# Minibinder replacements against a MoaD/ThiS family protein

The target is a bacterial MoaD/ThiS family protein.

Target sequence: MAINVKLPRPFRRMTQGQTEIVLEGQTIRELLDDLEEKHPGIQAKIFSENNELRRFINVYVNNEDIRFLNGLQTAVKETDKISIISAIAGG

Starting binder, the first reference: SDAELDELAELYFRIGDVMAAFLESIKDDPQLYGEAMAGDEDFEGGPEYLRLFREIRRLARRIDNAESDREEIRLLRRLVRVYREFMREYRRQ

Folding the sequences together gives this model.
Amino acid sequence: MAINVKLPRPFRRMTQGQTEIVLEGQTIRELLDDLEEKHPGIQAKIFSENNELRRFINVYVNNEDIRFLNGLQTAVKETDKISIISAIAGG
Amino acid sequence: SDAELDELAELYFRIGDVMAAFLESIKDDPQLYGEAMAGDEDFEGGPEYLRLFREIRRLARRIDNAESDREEIRLLRRLVRVYREFMREYRRQ
């Protein structure tokens, strides 16, 4: 299942300038695993050493923070709008 | 250069970790937390390290909205400088 994911600008250096990338998966976890497979090294920027999302990284599904949904196990579908955003910026 | 941008991007993520840890350390102090999270127009007082923290937040927002690599590099360089000043002021507490 192919889903469009929006990335913060600093990640674009690792994705060949792409502001959005098409990823495959049925949950946020699976999408992030696919992202790592396509762009090795990027999960180290998203996850802490404890294998948890870094606190300054927020992931949104249709403008809802996944921390208020099912976290990384939040289910996704092709019509969802998914964004990875820096919480430092307050967004 | 690519090497400079790579280094600055790495520092951005490390700064993010430190800023998040700082917020966690003050989460149970409503006054400090409120001052750290205040908007630019909403607060102009308090300890210098909190003013610097707010500036780091503003710079991060501008970096995300940068229109060019050159603008992003300029803003990242400033972010690193402000972060170093924040750490110096915070350590003086």
């Amino acid at each position: 299942m192919a889903i469009n994911v929006k990335l913060p600008r600093p990640f674009r250096r690792m994705t060949q300038g792409q502001t959005e990338i098409v990823l495959e998966g049925q949950t946020i976890r699976e999408l992030l695993d696919d992202l790592e497979e396509k762009h090795p090294g990027i999960q180290a920027k998203i996850f802490s050493e404890n294998n948890e999302l870094r606190r300054f990284i927020n992931v949104y599904v249709n403008n809802e923070d996944i921390r208020f949904l099912n976290g990384l196990q939040t289910a996704v579908k092709e019509t969802d709008k998914i964004s990875i955003i820096s919480a430092i910026a307050g967004g | 250069s690519d090497a400079e941008l790579d280094e600055l991007a790495e520092l951005y993520f490390r700064i993010g970790d430190v800023m998040a840890a700082f917020l966690e350390s003050i989460k149970d102090d409503p006054q400090l937390y409120g001052e750290a999270m205040a908007g630019d127009e909403d607060f102009e007082g308090g300890p210098e390290y909190l003013r610097l923290f707010r500036e780091i937040r503003r710079l991060a927002r501008r970096i995300d909205n940068a229109e060019s690599d050159r603008e992003e590099i300029r803003l990242l360089r400033r972010l690193v400088r402000v972060y170093r000043e924040f750490m110096r002021e915070y350590r003086r507490q």

All structures and binding changes here are computed predictions, not measurements.

## Trial 1: Ile56→Lys

Binder Ile56, in helix 3, only grazes target Ile88. Predicted binding with Ile56→Lys worsens sharply, and no reliable complex emerges. So light a contact hardly explains this; the charge may disturb the binder's own hydrophobic packing.

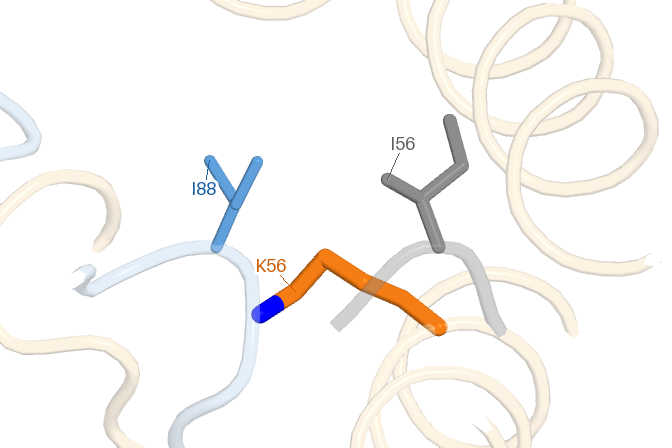
Ile56→Lys beside target Ile88, with the old side chain gray, the new one orange and the target blue. These views use one predicted model apiece and draw its polar contacts as dashes; a bond that most other predictions lack is treated as absent in the text.

## Trial 2: Asp2→Glu/Glu24→Gln/Arg57→Tyr/Asp69→Asn

Binder Glu24 and Asp69 form salt bridges with target Arg55 and Arg9, respectively. Binder Asp2 brushes target Arg13, and binder Arg57 skims target Ile88, Ala89 and Gly90. These replacements are expected to lower affinity greatly. The variant cannot be placed with confidence. Neutralizing two acids that face arginines is a plausible cause, though no replacement is isolated.

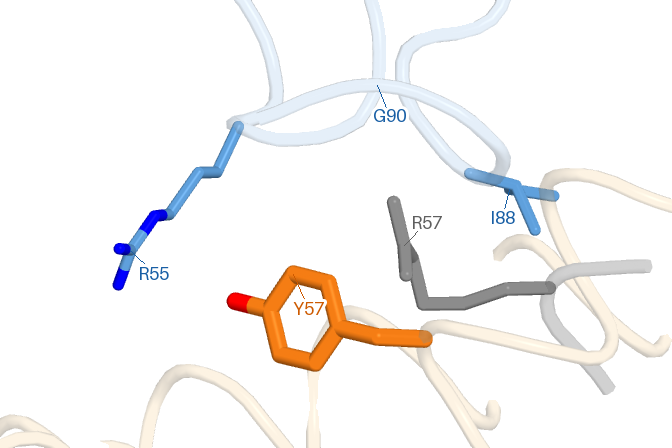
Arg57→Tyr with target Arg55, Ile88 and Gly90.

## Trial 3: Asp17→Glu

In helix 1, binder Asp17 pairs with target Arg54 and rests against target Phe56. Modelling Asp17→Glu suggests better binding, and the variant becomes the reference. Glu17 keeps the Phe56 contact but lacks the salt bridge in this model, so the contacts leave the gain unexplained.

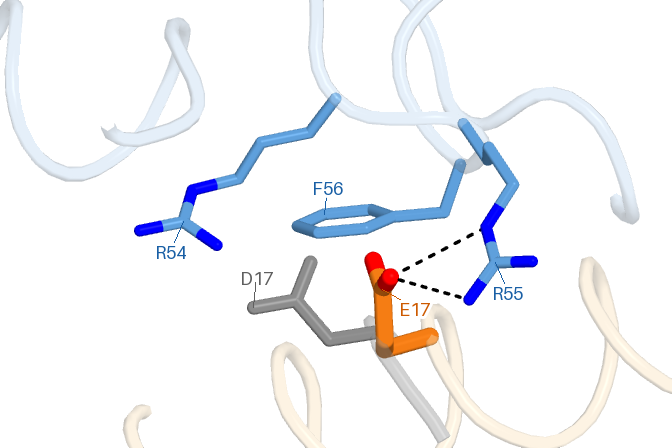
Asp17→Glu with target Arg54, Arg55 and Phe56.

## Trial 4: Asp6→Met

Binder Asp6, early in helix 1, forms a salt bridge with target Arg13. The Asp6→Met variant is predicted to perform about on par with the reference, which stays. Met6 finds no lasting contact, and Arg13 trades a bridge with binder Asp2 for one with binder Glu72. Nearby acids may be able to cover for one another.

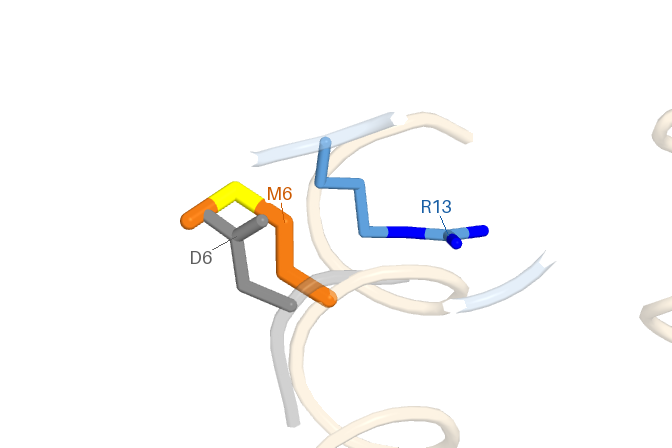
Asp6→Met with target Arg13.

## Trial 5: Leu23→Ala/Ile56→Phe/Arg61→Lys/Glu72→Arg

Binder Leu23 and Ile56 lightly touch target Ile88, binder Arg61 hydrogen-bonds to the backbone of target Ala89, and binder Glu72 bridges target Arg9 and Arg12. Together, the replacements severely weaken modelled binding, leaving no dependable pose. Arg72 would put positive charge beside two target arginines, although altered packing could also contribute.

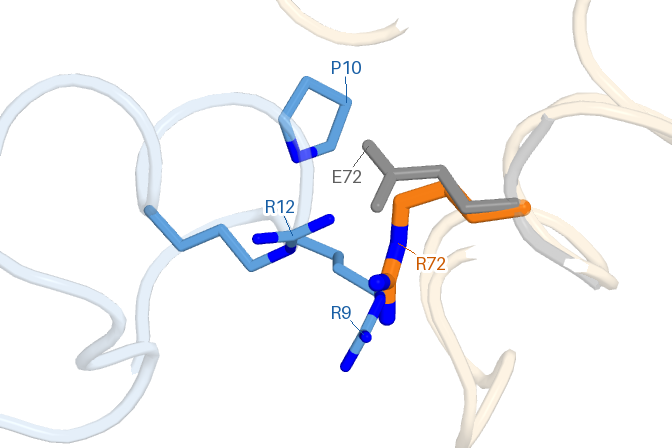
Glu72→Arg, laid onto the reference pose, with target Arg9, Pro10 and Arg12.

## Trial 6: Asp69→Ser

Binder Asp69, in helix 4, forms salt bridges with target Arg9 and Arg12. The sequence containing Asp69→Ser is predicted to bind more loosely. Ser69 loses both bridges and only just reaches Arg12, suggesting that a short, neutral hydroxyl cannot stand in for the carboxylate.

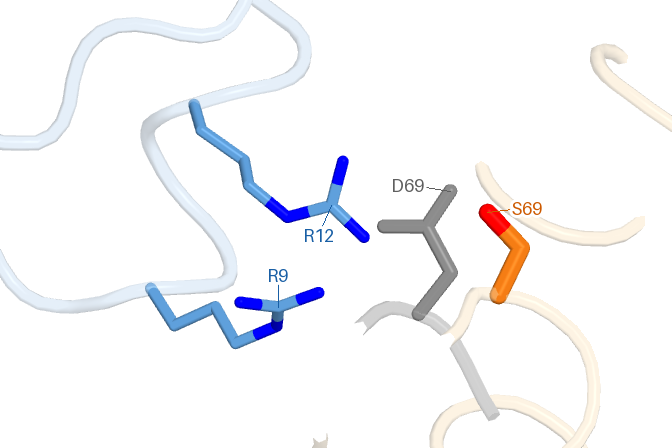
Asp69→Ser with target Arg9 and Arg12.

## Trial 7: Leu23→Asn

Binder Leu23, in helix 1, makes marginal contact with target Ile88. Computed binding with Leu23→Asn falls steeply, and the model settles on no convincing complex. The contact alone explains little; a polar amide may unsettle the packing that holds the binder's helices together.

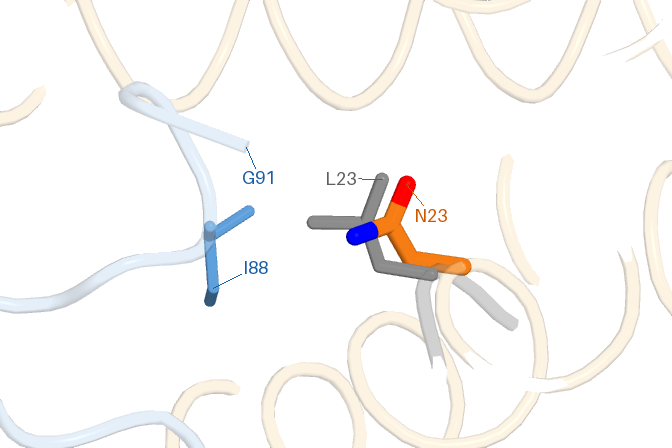
Leu23→Asn with target Ile88 and Gly91.

## Trial 8: Leu5→Ser/Ala9→Gly/Tyr12→Asp/Ile63→Val

Binder Leu5 lies against target Arg13, while binder Tyr12, Ile63 and, faintly, Ala9 meet target Pro10. These replacements are expected to lower affinity. Ser5 gains hydrogen bonds to target Arg13, but the other three make only glancing contacts, and binder Asp2 loses its salt bridge. Stripping nonpolar cover from Pro10 probably outweighs the new bonds.

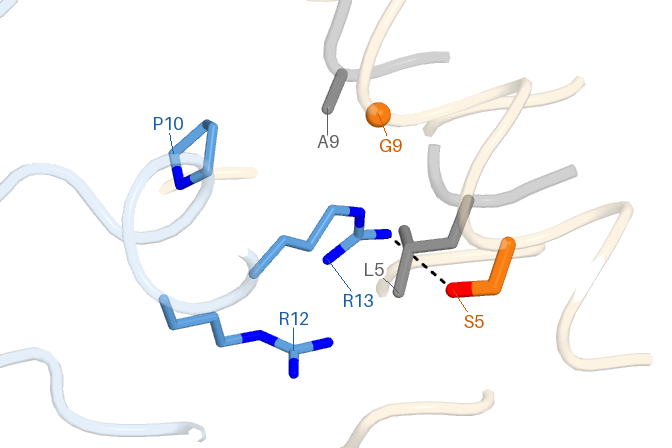
Leu5→Ser/Ala9→Gly with target Pro10, Arg12 and Arg13.

## Trial 9: Ala60→Phe

Binder Ala60, in helix 3, sits against target Ile88 and Ala89. Modelling Ala60→Phe suggests much better binding, making this the new reference. Phe60 keeps both contacts and reaches target Phe56, as binder Tyr12 now does, while binder Asp64 gains a hydrogen bond to target Ser86. The larger hydrophobic side chain likely fills space that alanine leaves empty.

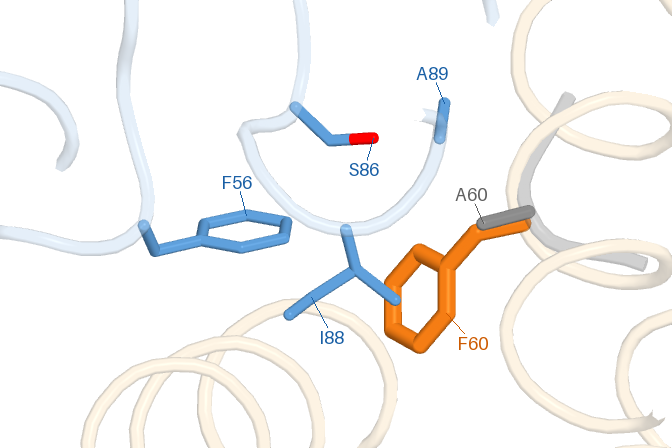
Ala60→Phe with target Phe56, Ser86, Ile88 and Ala89.

## Trial 10: Glu55→Arg

Binder Glu55, in helix 3, has no consistent contact with the target. The Glu55→Arg variant is predicted to perform far worse than the reference, with no trustworthy pose. Contacts cannot explain this. The charge reversal may disturb the binder itself or reduce its attraction to an arginine-rich site.

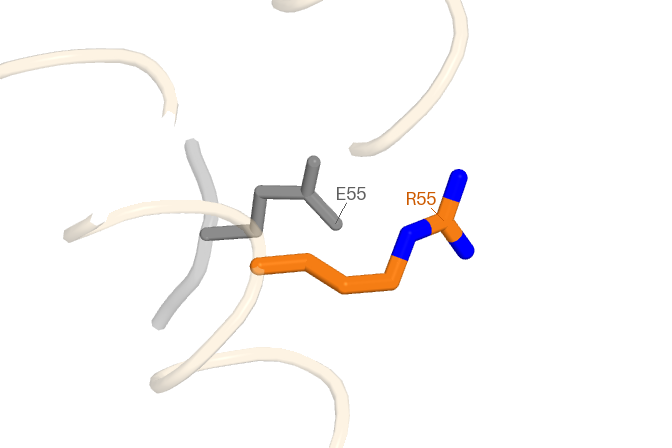
Glu55→Arg, laid onto the reference pose, with no target residue near enough to draw.

## Trial 11: Glu10→Ser/Glu17→Asp/Arg61→Asp/Glu72→Ser

In this reference, binder Glu10 pairs with target Lys45, Glu17 with target Arg54, and Glu72 with target Arg9 and Arg12. Binder Arg61 hydrogen-bonds to target Ala89. The combination weakens predicted binding. Asp17 keeps its bridge, but Ser10 disengages, Asp61 retains only packing, and Ser72 only hydrogen-bonds to target Arg9. New backbone bonds to target Gly90 apparently fail to offset these losses.

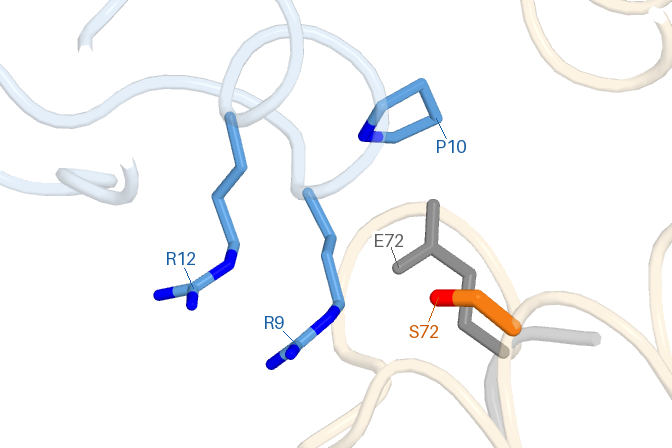
Glu72→Ser with target Arg9, Pro10 and Arg12.

## Trial 12: Asp64→Tyr

Binder Asp64, in helix 3, touches target Pro8, shares a backbone hydrogen bond with target Arg9 and hydrogen-bonds to target Ser86. The sequence containing Asp64→Tyr is modelled to bind less tightly. Tyr64 spreads over target Lys6, Leu7, Pro8 and Ile85 but loses both bonds, which seem to matter more than the added surface.

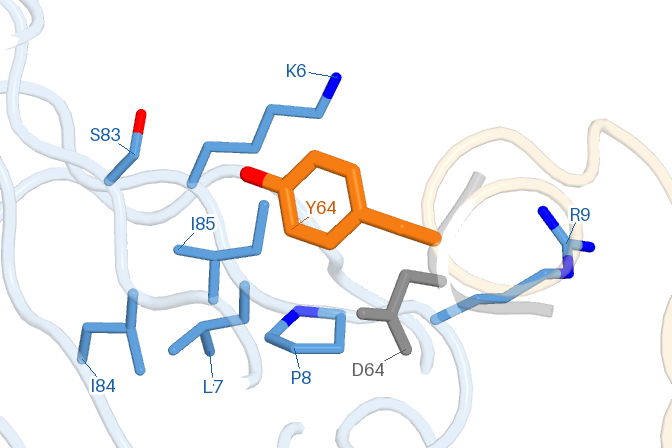
Asp64→Tyr with target Lys6, Leu7, Pro8, Arg9 and Ile85.

## Trial 13: Phe60→Ile

Binder Phe60 contacts target Phe56, Ile88 and Ala89. Predicted binding with Phe60→Ile roughly holds, and the reference keeps Phe60. Ile60 retains Ile88 and Ala89 without reaching Phe56, while binder Phe13 gains target Pro10. Hydrophobic bulk therefore appears more important here than an aromatic ring.

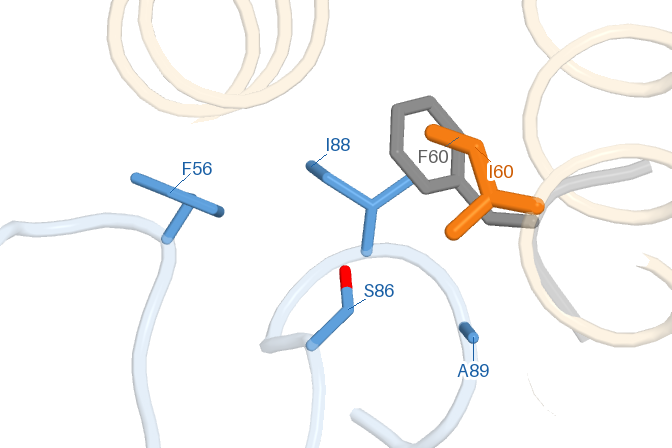
Phe60→Ile with target Phe56, Ser86, Ile88 and Ala89.

## Trial 14: Leu5→Tyr/Tyr12→Val/Phe13→Trp/Ser68→His

Binder Leu5 meets target Arg13, Tyr12 covers target Pro10 and Phe56, and Phe13 nestles among target Phe11, Met14 and Lys45. Binder loop residue Ser68 grazes target Arg9. The set is expected to lower affinity sharply. Tyr5 and Trp13 make broad contacts and His68 stays peripheral, but Val12 disengages, and binder Phe60 and Ile63 lose target Phe56 and Pro10, respectively. Redistributing bulk may spoil the central hydrophobic fit.

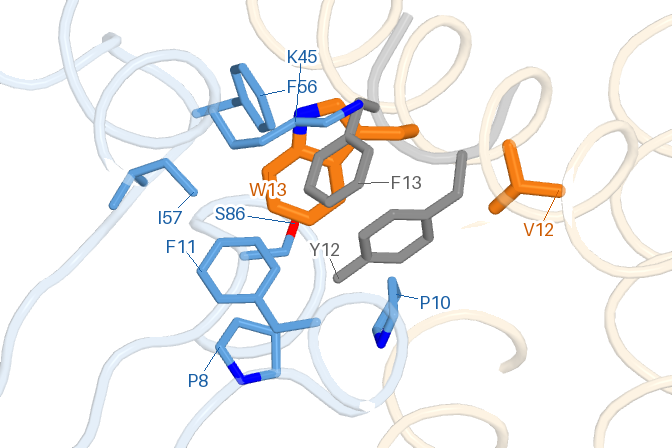
Tyr12→Val/Phe13→Trp with target Pro10, Phe11, Lys45, Phe56 and Ile57.

## Trial 15: Ala9→Val/Phe43→Pro/Gly46→Glu/Ile73→Arg

Binder Ala9, in helix 1, brushes target Arg13. Binder Phe43 and Gly46, in a loop, and Ile73, in helix 4, have no persistent target contact. Modelling the four replacements suggests better binding, and all enter the reference. Only Val9 engages directly, fitting against target Pro10 and Arg13, while binder Glu67 gains a backbone hydrogen bond to target Arg9. Extra cover for Pro10 may help, but indirect effects of the other three cannot be excluded.

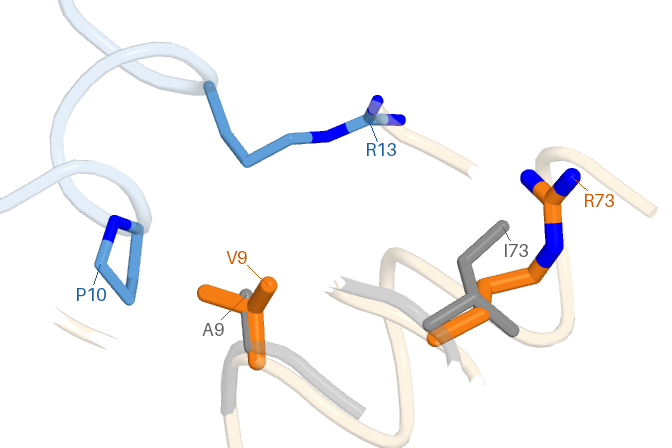
Ala9→Val/Ile73→Arg with target Pro10 and Arg13.

## Trial 16: Asp6→Ser/Glu10→Arg/Tyr12→Ile/Leu23→Gly

Binder Asp6 and Glu10 pair with target Arg13 and Lys45, respectively. Binder Tyr12 covers target Pro10 and Phe56, and Leu23 skims target Ile88. The variant is predicted to perform far worse than the reference. Ile12 scarcely reaches Pro10, and the other three lose steady contact. Lost charge pairing and ring packing, along with a helix-loosening glycine, could each contribute.

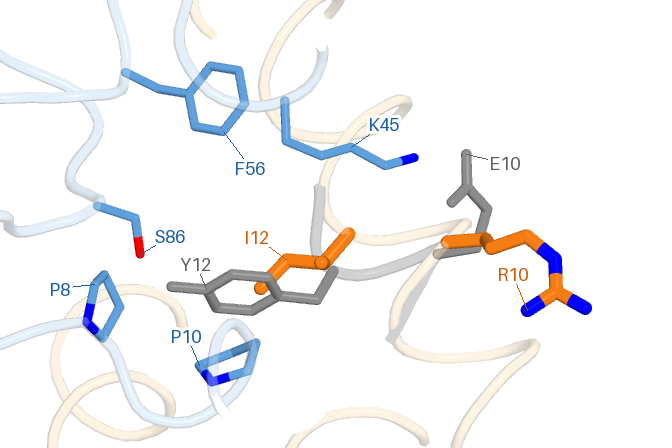
Glu10→Arg/Tyr12→Ile with target Pro10, Lys45 and Phe56.

## Trial 17: Phe13→His/Glu24→Pro/Ala66→Phe/Glu72→Arg

Binder Phe13 sits among target Phe11, Met14, Lys45 and Phe56, and binder Glu24 leans on target Arg55. Binder Ala66 and Glu72 hold target Arg9 by a backbone hydrogen bond and a salt bridge, respectively. These replacements greatly weaken computed binding, and the binder's placement becomes uncertain. A more polar ring, a proline within helix 1 and a reversed charge are all plausible causes.

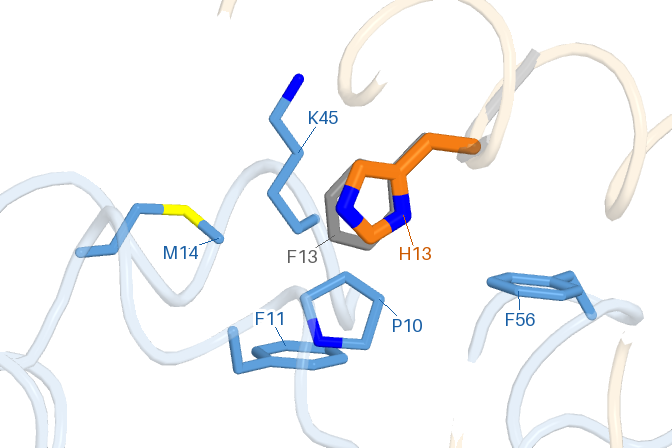
Phe13→His, laid onto the reference pose, with target Pro10, Phe11, Met14, Lys45 and Phe56.

## The resulting design

The best design carries Ala9→Val/Asp17→Glu/Phe43→Pro/Gly46→Glu/Ala60→Phe/Ile73→Arg. Its interface is confidently modelled, and it is predicted to bind far better than the start.

Final sequence: SDAELDELVELYFRIGEVMAAFLESIKDDPQLYGEAMAGDEDPEGEPEYLRLFREIRRLFRRIDNAESDREERRLLRRLVRVYREFMREYRRQ

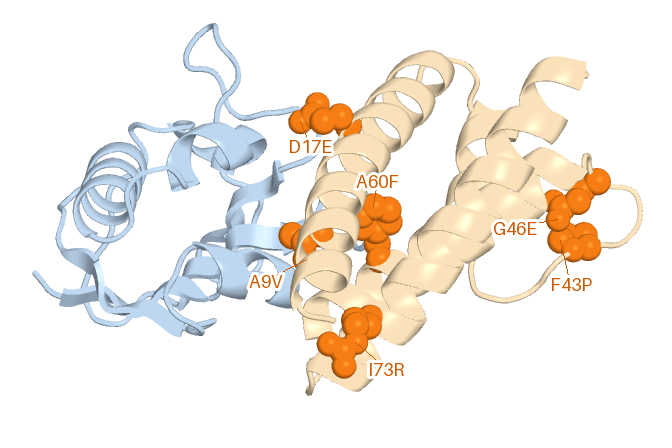
The final complex, with the target pale blue, the binder pale orange and side chains that differ from the start as orange spheres.

## What the predictions favor

The predictions favor a hydrophobic center over target Pro10, Phe11, Phe56 and Ile88. The clearest gain comes from bulk at binder position 60, where Phe and Ile serve about equally. Binder Val9, Tyr12, Phe13 and Ile63 complete this surface, though their evidence comes only from combined replacements.

Around that center, the models favor acids: binder Asp69 and Glu72 facing target Arg9 and Arg12, Glu over Asp at binder position 17 near target Arg54, and probably binder Glu10 facing target Lys45. Binder Asp64 is worth keeping for its hydrogen bonds, whereas Asp6 tolerates methionine.

The predictions argue against removing or reversing the helix 4 acids, shrinking binder Tyr12, or trading hydrogen bonds for bulk at position 64. Sparse target contact does not make a position free to change: binder Leu23→Asn, Glu55→Arg and Ile56→Lys each sharply reduce predicted binding on their own.